# Designing a minibinder for a Flavobacterium PARP-type domain

The target is a PARP-type domain-containing protein from an unclassified Flavobacterium.

Target sequence: MAIIIEGRSKCKICGMTMSSKEDLIAFPRFTINEKDPLYFFYDRVFHKECFLNHSQKKNLIEKLIRDGYFDEYKNILDRLENEIK

Starting binder: QRAFKQVILRIRAPSGITVIFHFFLGGGGYSVSADDVEDLRELLEVFGIKNDAEIDRLLEQLISLARRQVKDPEVQEEVIRILRVAFAVARRLQ

Predicted complex (target, then binder):
Amino acid sequence: MAIIIEGRSKCKICGMTMSSKEDLIAFPRFTINEKDPLYFFYDRVFHKECFLNHSQKKNLIEKLIRDGYFDEYKNILDRLENEIK
Amino acid sequence: QRAFKQVILRIRAPSGITVIFHFFLGGGGYSVSADDVEDLRELLEVFGIKNDAEIDRLLEQLISLARRQVKDPEVQEEVIRILRVAFAVARRLQ
């Protein structure tokens, strides 16, 4: 469970606050390994644009899809494949 | 089968601040993380909550919202269970 308090909760990528009027992306508790390089995203919410500019975006989305979160992240994968321009 | 579900509950604090609860369901048991504790502490501050009776009223508000918004009984029951676990911790933060 992630709790977002508008104007208080911060995106861990950019350090700026988040609101419900912004395009946000949330990630589940996808690993039990706190040493996973992707643990930065564990059970957290980010600005969607900040995530899509992050160097690990493809690695995380591919892992989530492999692990069975396909329906939640298919649109993100499609966007990533189409934004190679 | 794909049992994974997202549920979003939204409430407003008396100050007018919007608080969003985002649930990922179907992954097994829930436990309160360090990030959850920090969020719950700030939630209590934003709502100006000072005692257990106020925590119970907020919890009942969220449970009522979950019952109205979540149609799948298994998903609804899991959301309510997570809320009860989280707010049991919130009572200790006072």
């Amino acid at each position: 469970m992630a709790i977002i308090i508008e104007g208080r909760s911060k995106c861990k990528i950019c350090g700026m606050t988040m609101s419900s009027k912004e395009d946000l992306i949330a990630f589940p508790r996808f690993t039990i390994n706190e040493k996973d390089p992707l643990y930065f995203f564990y059970d957290r919410v980010f600005h969607k644009e900040c995530f899509l500019n992050h160097s690990q975006k493809k690695n995380l989305i591919e892992k989530l899809i492999r692990d069975g979160y396909f329906d939640e992240y298919k649109n993100i994968l499609d966007r990533l494949e189409n934004e190679i321009k | 089968q794909r049992a994974f579900k997202q549920v979003i509950l939204r409430i407003r604090a008396p100050s007018g601040i919007t608080v969003i609860f985002h649930f990922f369901l179907g992954g097994g048991g829930y436990s309160v993380s360090a990030d959850d504790v920090e969020d719950l502490r700030e939630l209590l501050e934003v709502f100006g909550i000072k005692n257990d009776a106020e925590i119970d009223r907020l919890l009942e508000q969220l449970i009522s919202l979950a019952r109205r918004q979540v149609k799948d009984p298994e998903v609804q029951e899991e959301v309510i269970r997570i809320l009860r676990v989280a707010f049991a911790v919130a009572r200790r933060l006072q």

Every structure and every effect on binding described here comes from computer prediction rather than measurement.

## Trial 1: G29Q

What happens when the binder's Gly29, a loop residue with no lasting target contact, becomes glutamine?

Prediction: Predicted affinity is essentially unchanged, so the starting binder remains the working design. Gln29 finds no partner either, which probably explains the result.

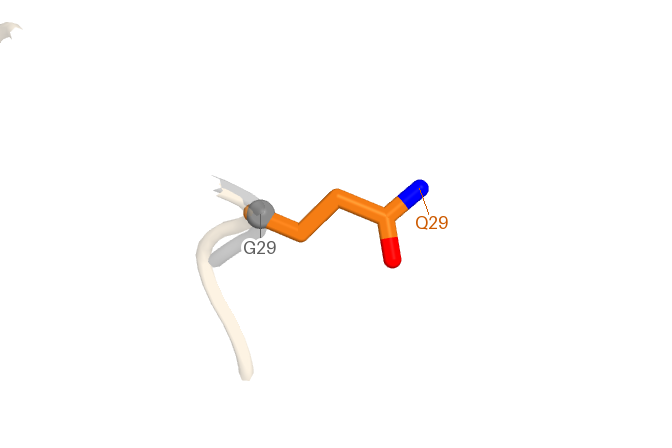
G29Q, with no target residue near enough to draw; close-ups show the old side chain in gray, the new in orange and target residues in blue. Here and below, any dashes link polar atoms that lie close in one sampled model; the text goes by what most predictions agree on, which may be fewer bonds.

## Trial 2: F4V, E42I, L43F

The binder's loop residue Phe4 rests against target Tyr69 and Glu72. In its first helix, Glu42 meets target Ile5 and forms a salt bridge with Arg8, while Leu43 grazes Ile5. What do these hydrophobic replacements do?

Prediction: The variant comes out level and is set aside. All three positions keep their neighbors. Ile42 cannot form the salt bridge, but binder Glu45 now pairs with target Arg8, perhaps compensating.

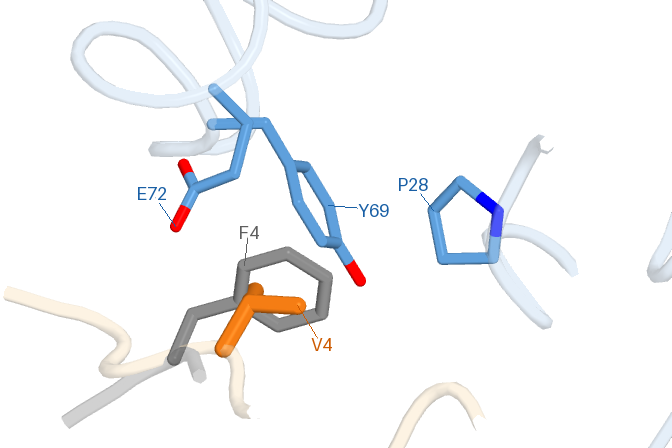
F4V beside target Pro28, Tyr69 and Glu72.

## Trial 3: L25P

Binder Leu25 lies in the loop after the second strand, without a regular target partner. How does proline fare there?

Prediction: L25P comes out ahead in the prediction and enters the working design. Pro25 makes no lasting contact itself, but binder His22 gains target Val45, and Gln6 adds a backbone hydrogen bond to target Glu72. Proline restricts the backbone, so it may hold the loop in a useful shape.

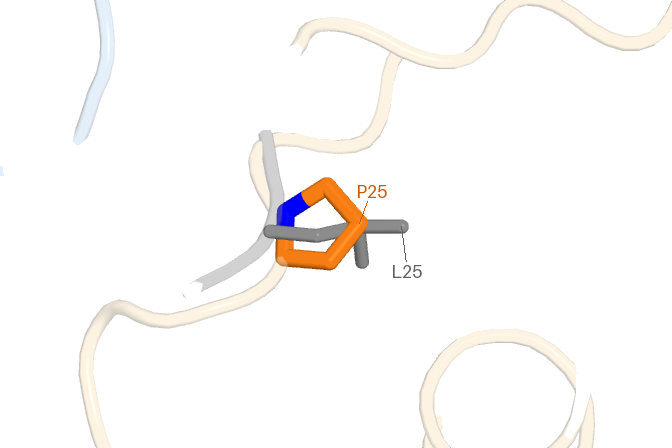
L25P, with no target residue close enough to show.

## Trial 4: Q1K, K5N, S31E

In the binder's loops, Gln1 is free of the target, Lys5 brushes target Glu72, and Ser31 makes a backbone hydrogen bond with target Arg29. Does rearranging the charges matter?

Prediction: Predicted affinity falls, and the substitutions are dropped. Glu31 keeps the backbone bond and the other two positions behave as before, so the contacts do not explain the loss.

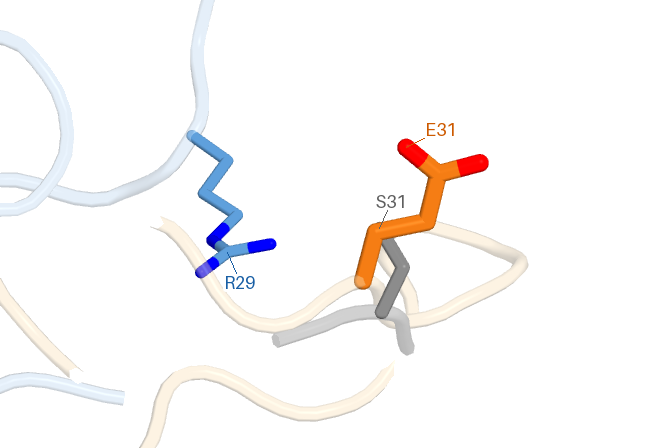
S31E next to target Arg29.

## Trial 5: F4W, I17L, D39P, E42K

Binder Phe4 touches target Tyr69, and strand residue Ile17 skims Ile5, Glu6 and Arg8. From the first helix, Asp39 meets target Ile3, and Glu42 meets Ile5 and Arg8. What follows when all four change?

Prediction: This is a poorer predicted binder and is not kept. Trp4 adds target Gly68 and Leu17 settles against Ile5 and Arg8, but Lys42 loses Arg8. Binder Asp35 also loses its salt bridge to target Arg44, and Leu40 leaves Ile3. Proline may distort the helix, and lysine may repel Arg8.

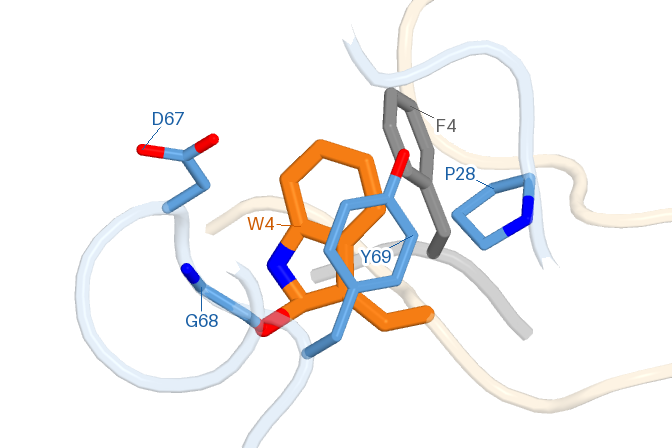
F4W with target Pro28, Asp67, Gly68 and Tyr69.

## Trial 6: K5L, E42Y, A86G

Binder Lys5 lightly touches target Glu72, Glu42 pairs with Arg8 beside Ile5, and Ala86 in the third helix grazes Met1. How does this trio of substitutions do?

Prediction: A large predicted loss rules it out. Tyr42 keeps Ile5 but loses Arg8, while Leu5 and Gly86 remain peripheral. Trial 2 tolerated losing Glu42, so the missing salt bridge seems an incomplete explanation. Glycine may also loosen the third helix.

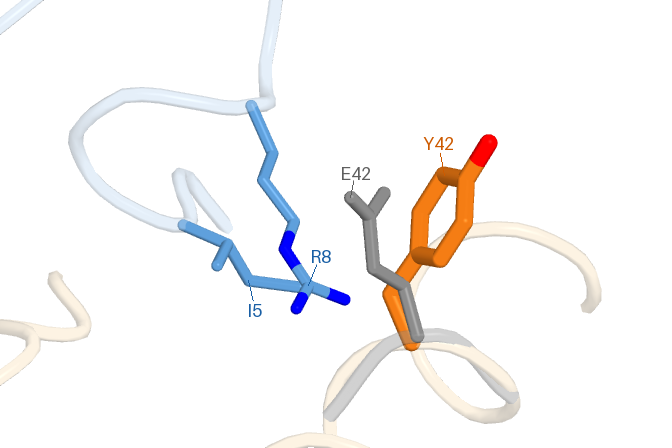
E42Y beside target Ile5 and Arg8.

## Trial 7: V46A

Val46, in the binder's first helix, leans on target Arg8. What does a smaller side chain do?

Prediction: Predicted binding holds about steady, and the working design keeps valine. Ala46 only skims target Ile5 and Arg8, and binder Glu42 loses its salt bridge, while Asp39 gains a hydrogen bond to the target's Ile3 backbone. The Arg8 contacts appear negotiable.

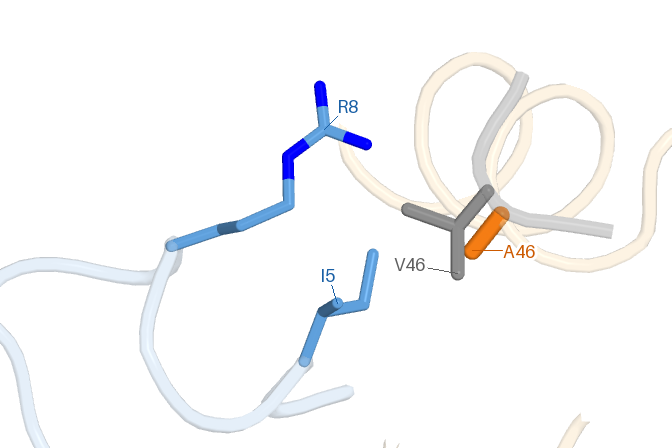
V46A near target Ile5 and Arg8.

## Trial 8: F4W

Binder Phe4 lies against target Tyr69. What does tryptophan do on its own?

Prediction: There is no clear predicted difference, and Phe4 stays. Trp4 touches the same tyrosine, so its larger ring seems to add little. The loss in trial 5 therefore probably involves the other substitutions.

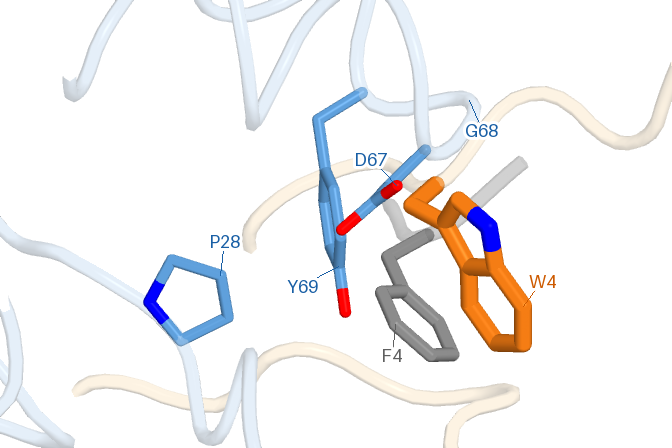
F4W alone, with target Pro28, Asp67, Gly68 and Tyr69.

## Trial 9: F24L, D35E, V46T

The binder's loop residue Phe24 covers target Ala26, Phe27 and Pro28. Its helix residues Asp35 and Val46 meet target Arg44 and Arg8, the former through a salt bridge. What do conservative swaps bring?

Prediction: Predicted affinity falls sharply, and none is retained. Leu24 keeps its neighbors, Glu35 keeps the bridge, and Thr46 hydrogen-bonds to Arg8, though binder Tyr30 loses target Met1 and Arg29. Leucine may fit less well than a flat ring, but these contacts reveal no clear cause.

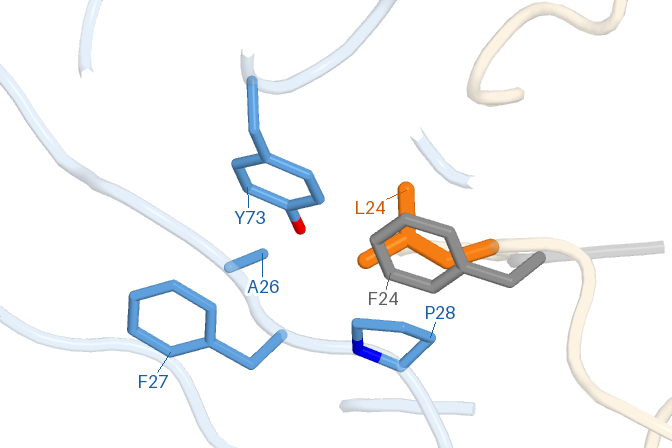
F24L against target Ala26, Phe27, Pro28 and Tyr73.

## Trial 10: I20N, F23V, E42W

In the binder's second strand, Ile20 pairs backbones with target Ile4 and touches Ser20, while Phe23 meets Met1. Binder Glu42 engages target Ile5 and Arg8. What is the effect of replacing them?

Prediction: The variant comes out far behind in the prediction and is discarded. It docks differently: Asn20 bonds to target Glu6 instead of Ile4, Val23 loses Met1, and Trp42 lies against Ile5 and Arg8. A polar residue at position 20 may upset the alignment of the paired strands.

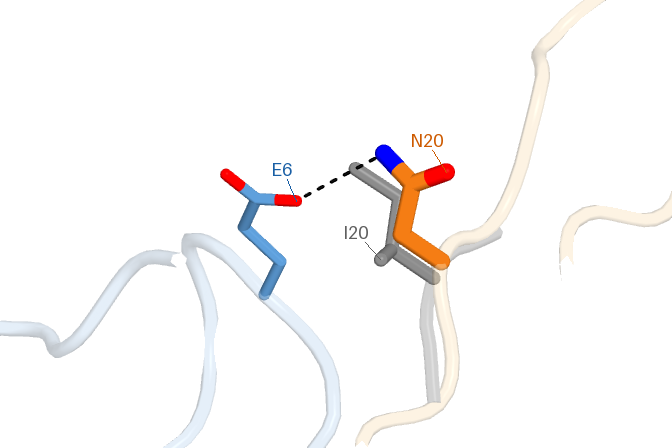
I20N near target Glu6, with the old binder overlaid on the new pose.

## Trial 11: T18P, G27D, E45W

The binder's strand residue Thr18 hydrogen-bonds to target Glu6, including backbone to backbone. Its loop residue Gly27 has no partner, and helix residue Glu45 brushes target Arg8. How do the three substitutions fare?

Prediction: Together they are predicted to strengthen binding, and they join the working design. Pro18 keeps a backbone bond to Glu6, and Trp45 stays peripheral. Binder Asp27 and Phe24 now pair backbones with target Arg29, Phe24 reaches Tyr73, and Pro25 bonds to Tyr69. A better seated loop could explain the gain, though no substitution can be credited alone.

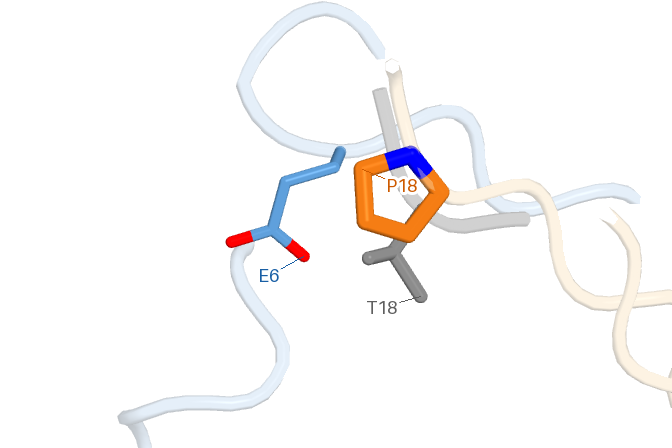
T18P beside target Glu6.

## Trial 12: V19L, F21K, D35E

On the binder's second strand, Val19 meets target Ile5, and Phe21 meets Met1 and Ile3. Binder Asp35 touches target Lys12 and pairs with Arg44. What happens when these change?

Prediction: This is a much poorer predicted binder, too uncertainly placed for its contacts to be read, and it is dropped. Lys21 would put a charge against hydrophobic side chains, a plausible cause. D35E also appears in the steep loss of trial 9, so it remains a suspect.

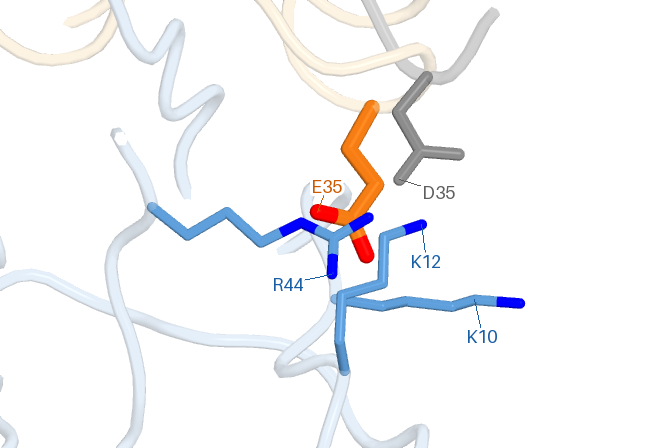
D35E with target Lys10, Lys12 and Arg44, the variant overlaid on the earlier design's pose.

## Trial 13: K5A, P18T, P25V, G29Y

Binder Lys5 is currently free of the target. Pro18, Pro25 and Gly29 make backbone bonds with target Glu6, Tyr69 and Tyr42, respectively. What does replacing all four do?

Prediction: The result is a predicted loss, so the working design stands. Thr18 regains a hydrogen bond to Glu6, but Val25 and Tyr29 lose their bonds, and binder Phe24 no longer pairs with target Arg29. The loop's shape may depend on its proline and glycine.

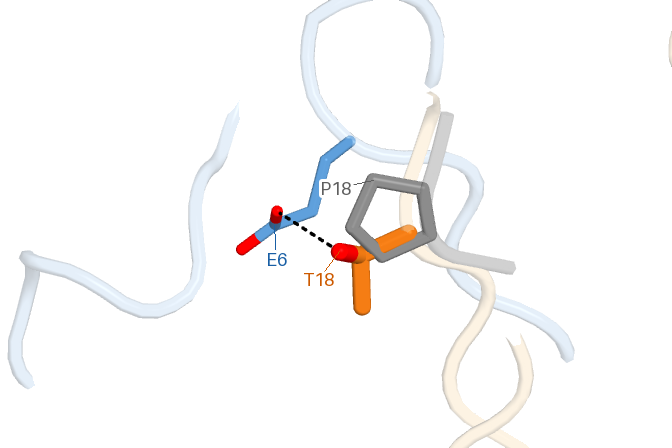
P18T next to target Glu6.

## Trial 14: A3D, F23V, Y30M, D39E

The binder's Ala3 sits in a loop without a partner. Strand residue Phe23 and loop residue Tyr30 both touch target Met1, and helix residue Asp39 touches Ile3. How does this combination do?

Prediction: Predicted affinity rises, and all four are carried forward. Asp3 hydrogen-bonds to the backbone of target Phe70 and Asp71, despite the nearby like charge. Met30 lies along target Arg29, Phe30, Thr31 and Ile32, Glu39 bonds to the Ile3 backbone, and Val23 keeps Met1. This broader coverage probably outweighs the backbone bonds lost by binder Phe24 and Pro25, though individual contributions are unresolved.

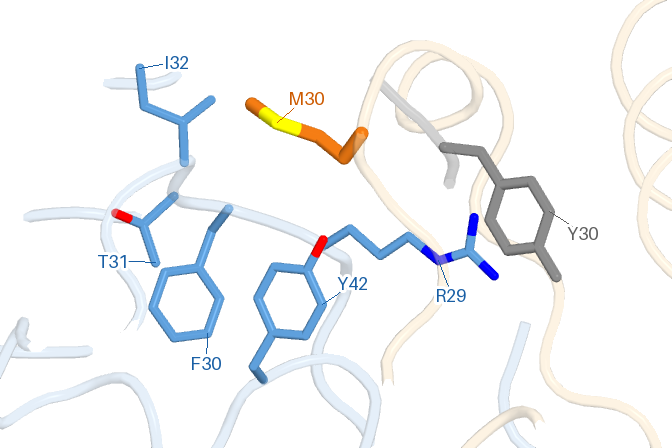
Y30M with target Arg29, Phe30, Thr31, Ile32 and Tyr42, the old binder overlaid on the new pose.

## Trial 15: Q6M, I20T, D27N, L40N

Binder Gln6 hydrogen-bonds to target Glu72, Ile20 pairs with Ile4, Asp27 engages Pro28 and Arg29, and Leu40 rests on Ile3. What comes of substituting them together?

Prediction: The set is predicted to weaken binding greatly and is rejected. The binder shifts, Asn27 loses contact, and the other three only graze the target. Methionine cannot reproduce glutamine's side-chain hydrogen bonding, and polar Thr20 and Asn40 probably suit the target's isoleucines poorly.

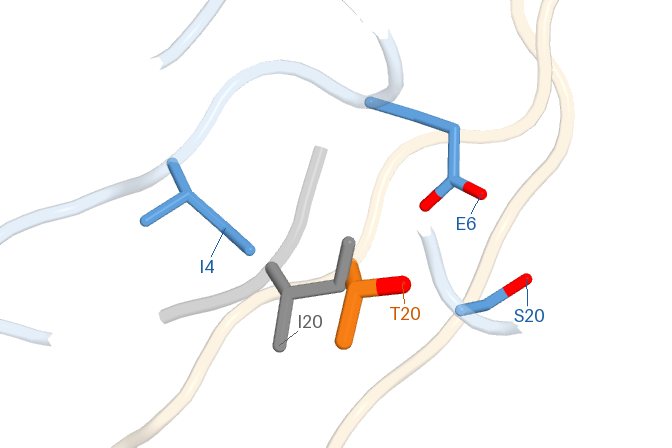
I20T near target Ile4, Glu6 and Ser20.

## Trial 16: P18V, H22Y, M30E, E39F

Binder Pro18 and His22 pair backbones with target Glu6 and Ala2, and His22 also touches Ala26 and Val45. Binder Met30 spans target Arg29 to Ile32, and Glu39 bonds to Ile3. How do their replacements fare?

Prediction: The variant comes out behind in the prediction and is not adopted. Val18 and Tyr22 preserve the strand pairing, but Glu30 loses the target loop, and Phe39 touches Ile3 and Ser9 without the hydrogen bond. A charged side chain likely suits the Phe30 and Ile32 surface less well than methionine.

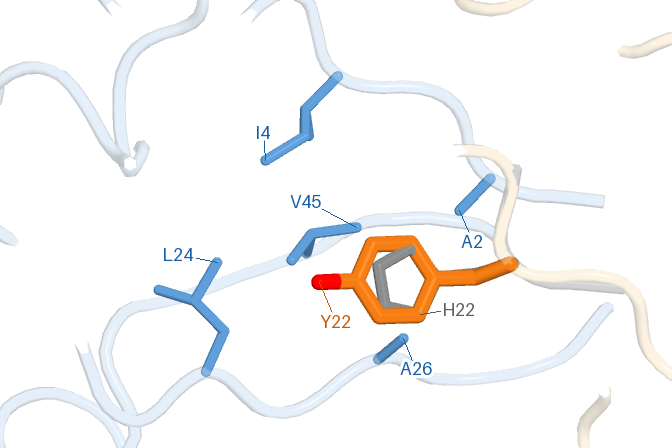
H22Y among target Ala2, Ile4, Leu24, Ala26 and Val45.

## Trial 17: K5P, I17L, V32T, L83A

Binder Lys5 touches target Asp71, Ile17 skims Ile5 and Glu6, Val32 brushes Arg29, and Leu83 in the third helix meets Met1. What do these substitutions bring?

Prediction: Predicted affinity drops steeply, and the working design is unchanged. Pro5 leaves Asp71, Thr32 loses contact, Leu17 stays marginal, and Ala83 hardly reaches Met1. Binder Leu40 also loses target Ile3. Trimming hydrophobic side chains may weaken both the interface and the fold supporting it.

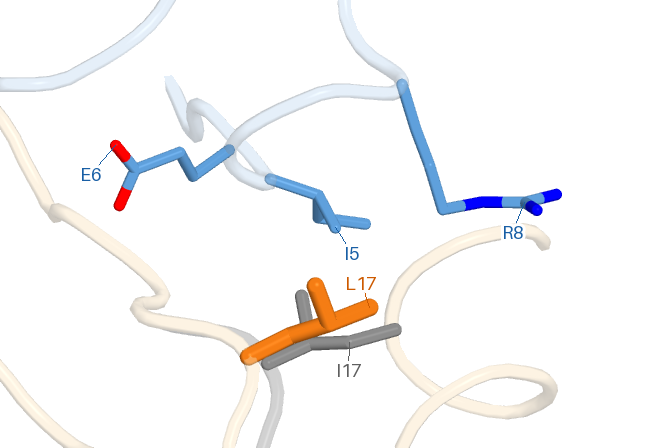
I17L beside target Ile5, Glu6 and Arg8.

## What this target wants from a binder

The best design comes from trial 14 and carries A3D, T18P, F23V, L25P, G27D, Y30M, D39E and E45W. It is a far better predicted binder than the start, with a confidently modelled interface.

Final binder: QRDFKQVILRIRAPSGIPVIFHVFPGDGGMSVSADDVEELRELLWVFGIKNDAEIDRLLEQLISLARRQVKDPEVQEEVIRILRVAFAVARRLQ

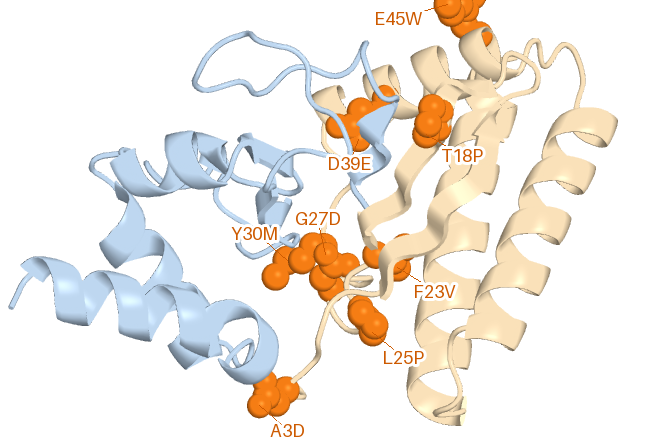
The final complex, with the target in pale blue, the binder in pale orange and side chains that differ from the start as orange spheres.

The predictions favor a binder strand that pairs with the target's N-terminal stretch, binder positions 18, 20 and 22 bonding to target Glu6, Ile4 and Ala2. Hydrophobic side chains at binder positions 19, 20, 21, 23, 40 and 83 cover target Met1, Ile3, Ile4 and Ile5.

In the following binder loop, they favor aromatic Phe24 against target Ala26 to Pro28, a shape-restricting Pro25, and Met30 along target Arg29 to Ile32. Around the edges, binder Asp27 and Asp36 engage target Arg29, and Asp35 pairs with Arg44. Binder Asp3 and Gln6 hydrogen-bond to the target helix at Phe70 to Glu72, and Glu39 to the Ile3 backbone. Extra bulk at binder position 4 brings no predicted gain, and the salt bridge to target Arg8 seems optional.

The predictions disfavor polar or charged residues at binder positions 20, 21 and 40, glutamate at 30 or 35, and helix-breaking residues at 39 or 86. These warnings are inferences, since each such substitution comes in combination with others.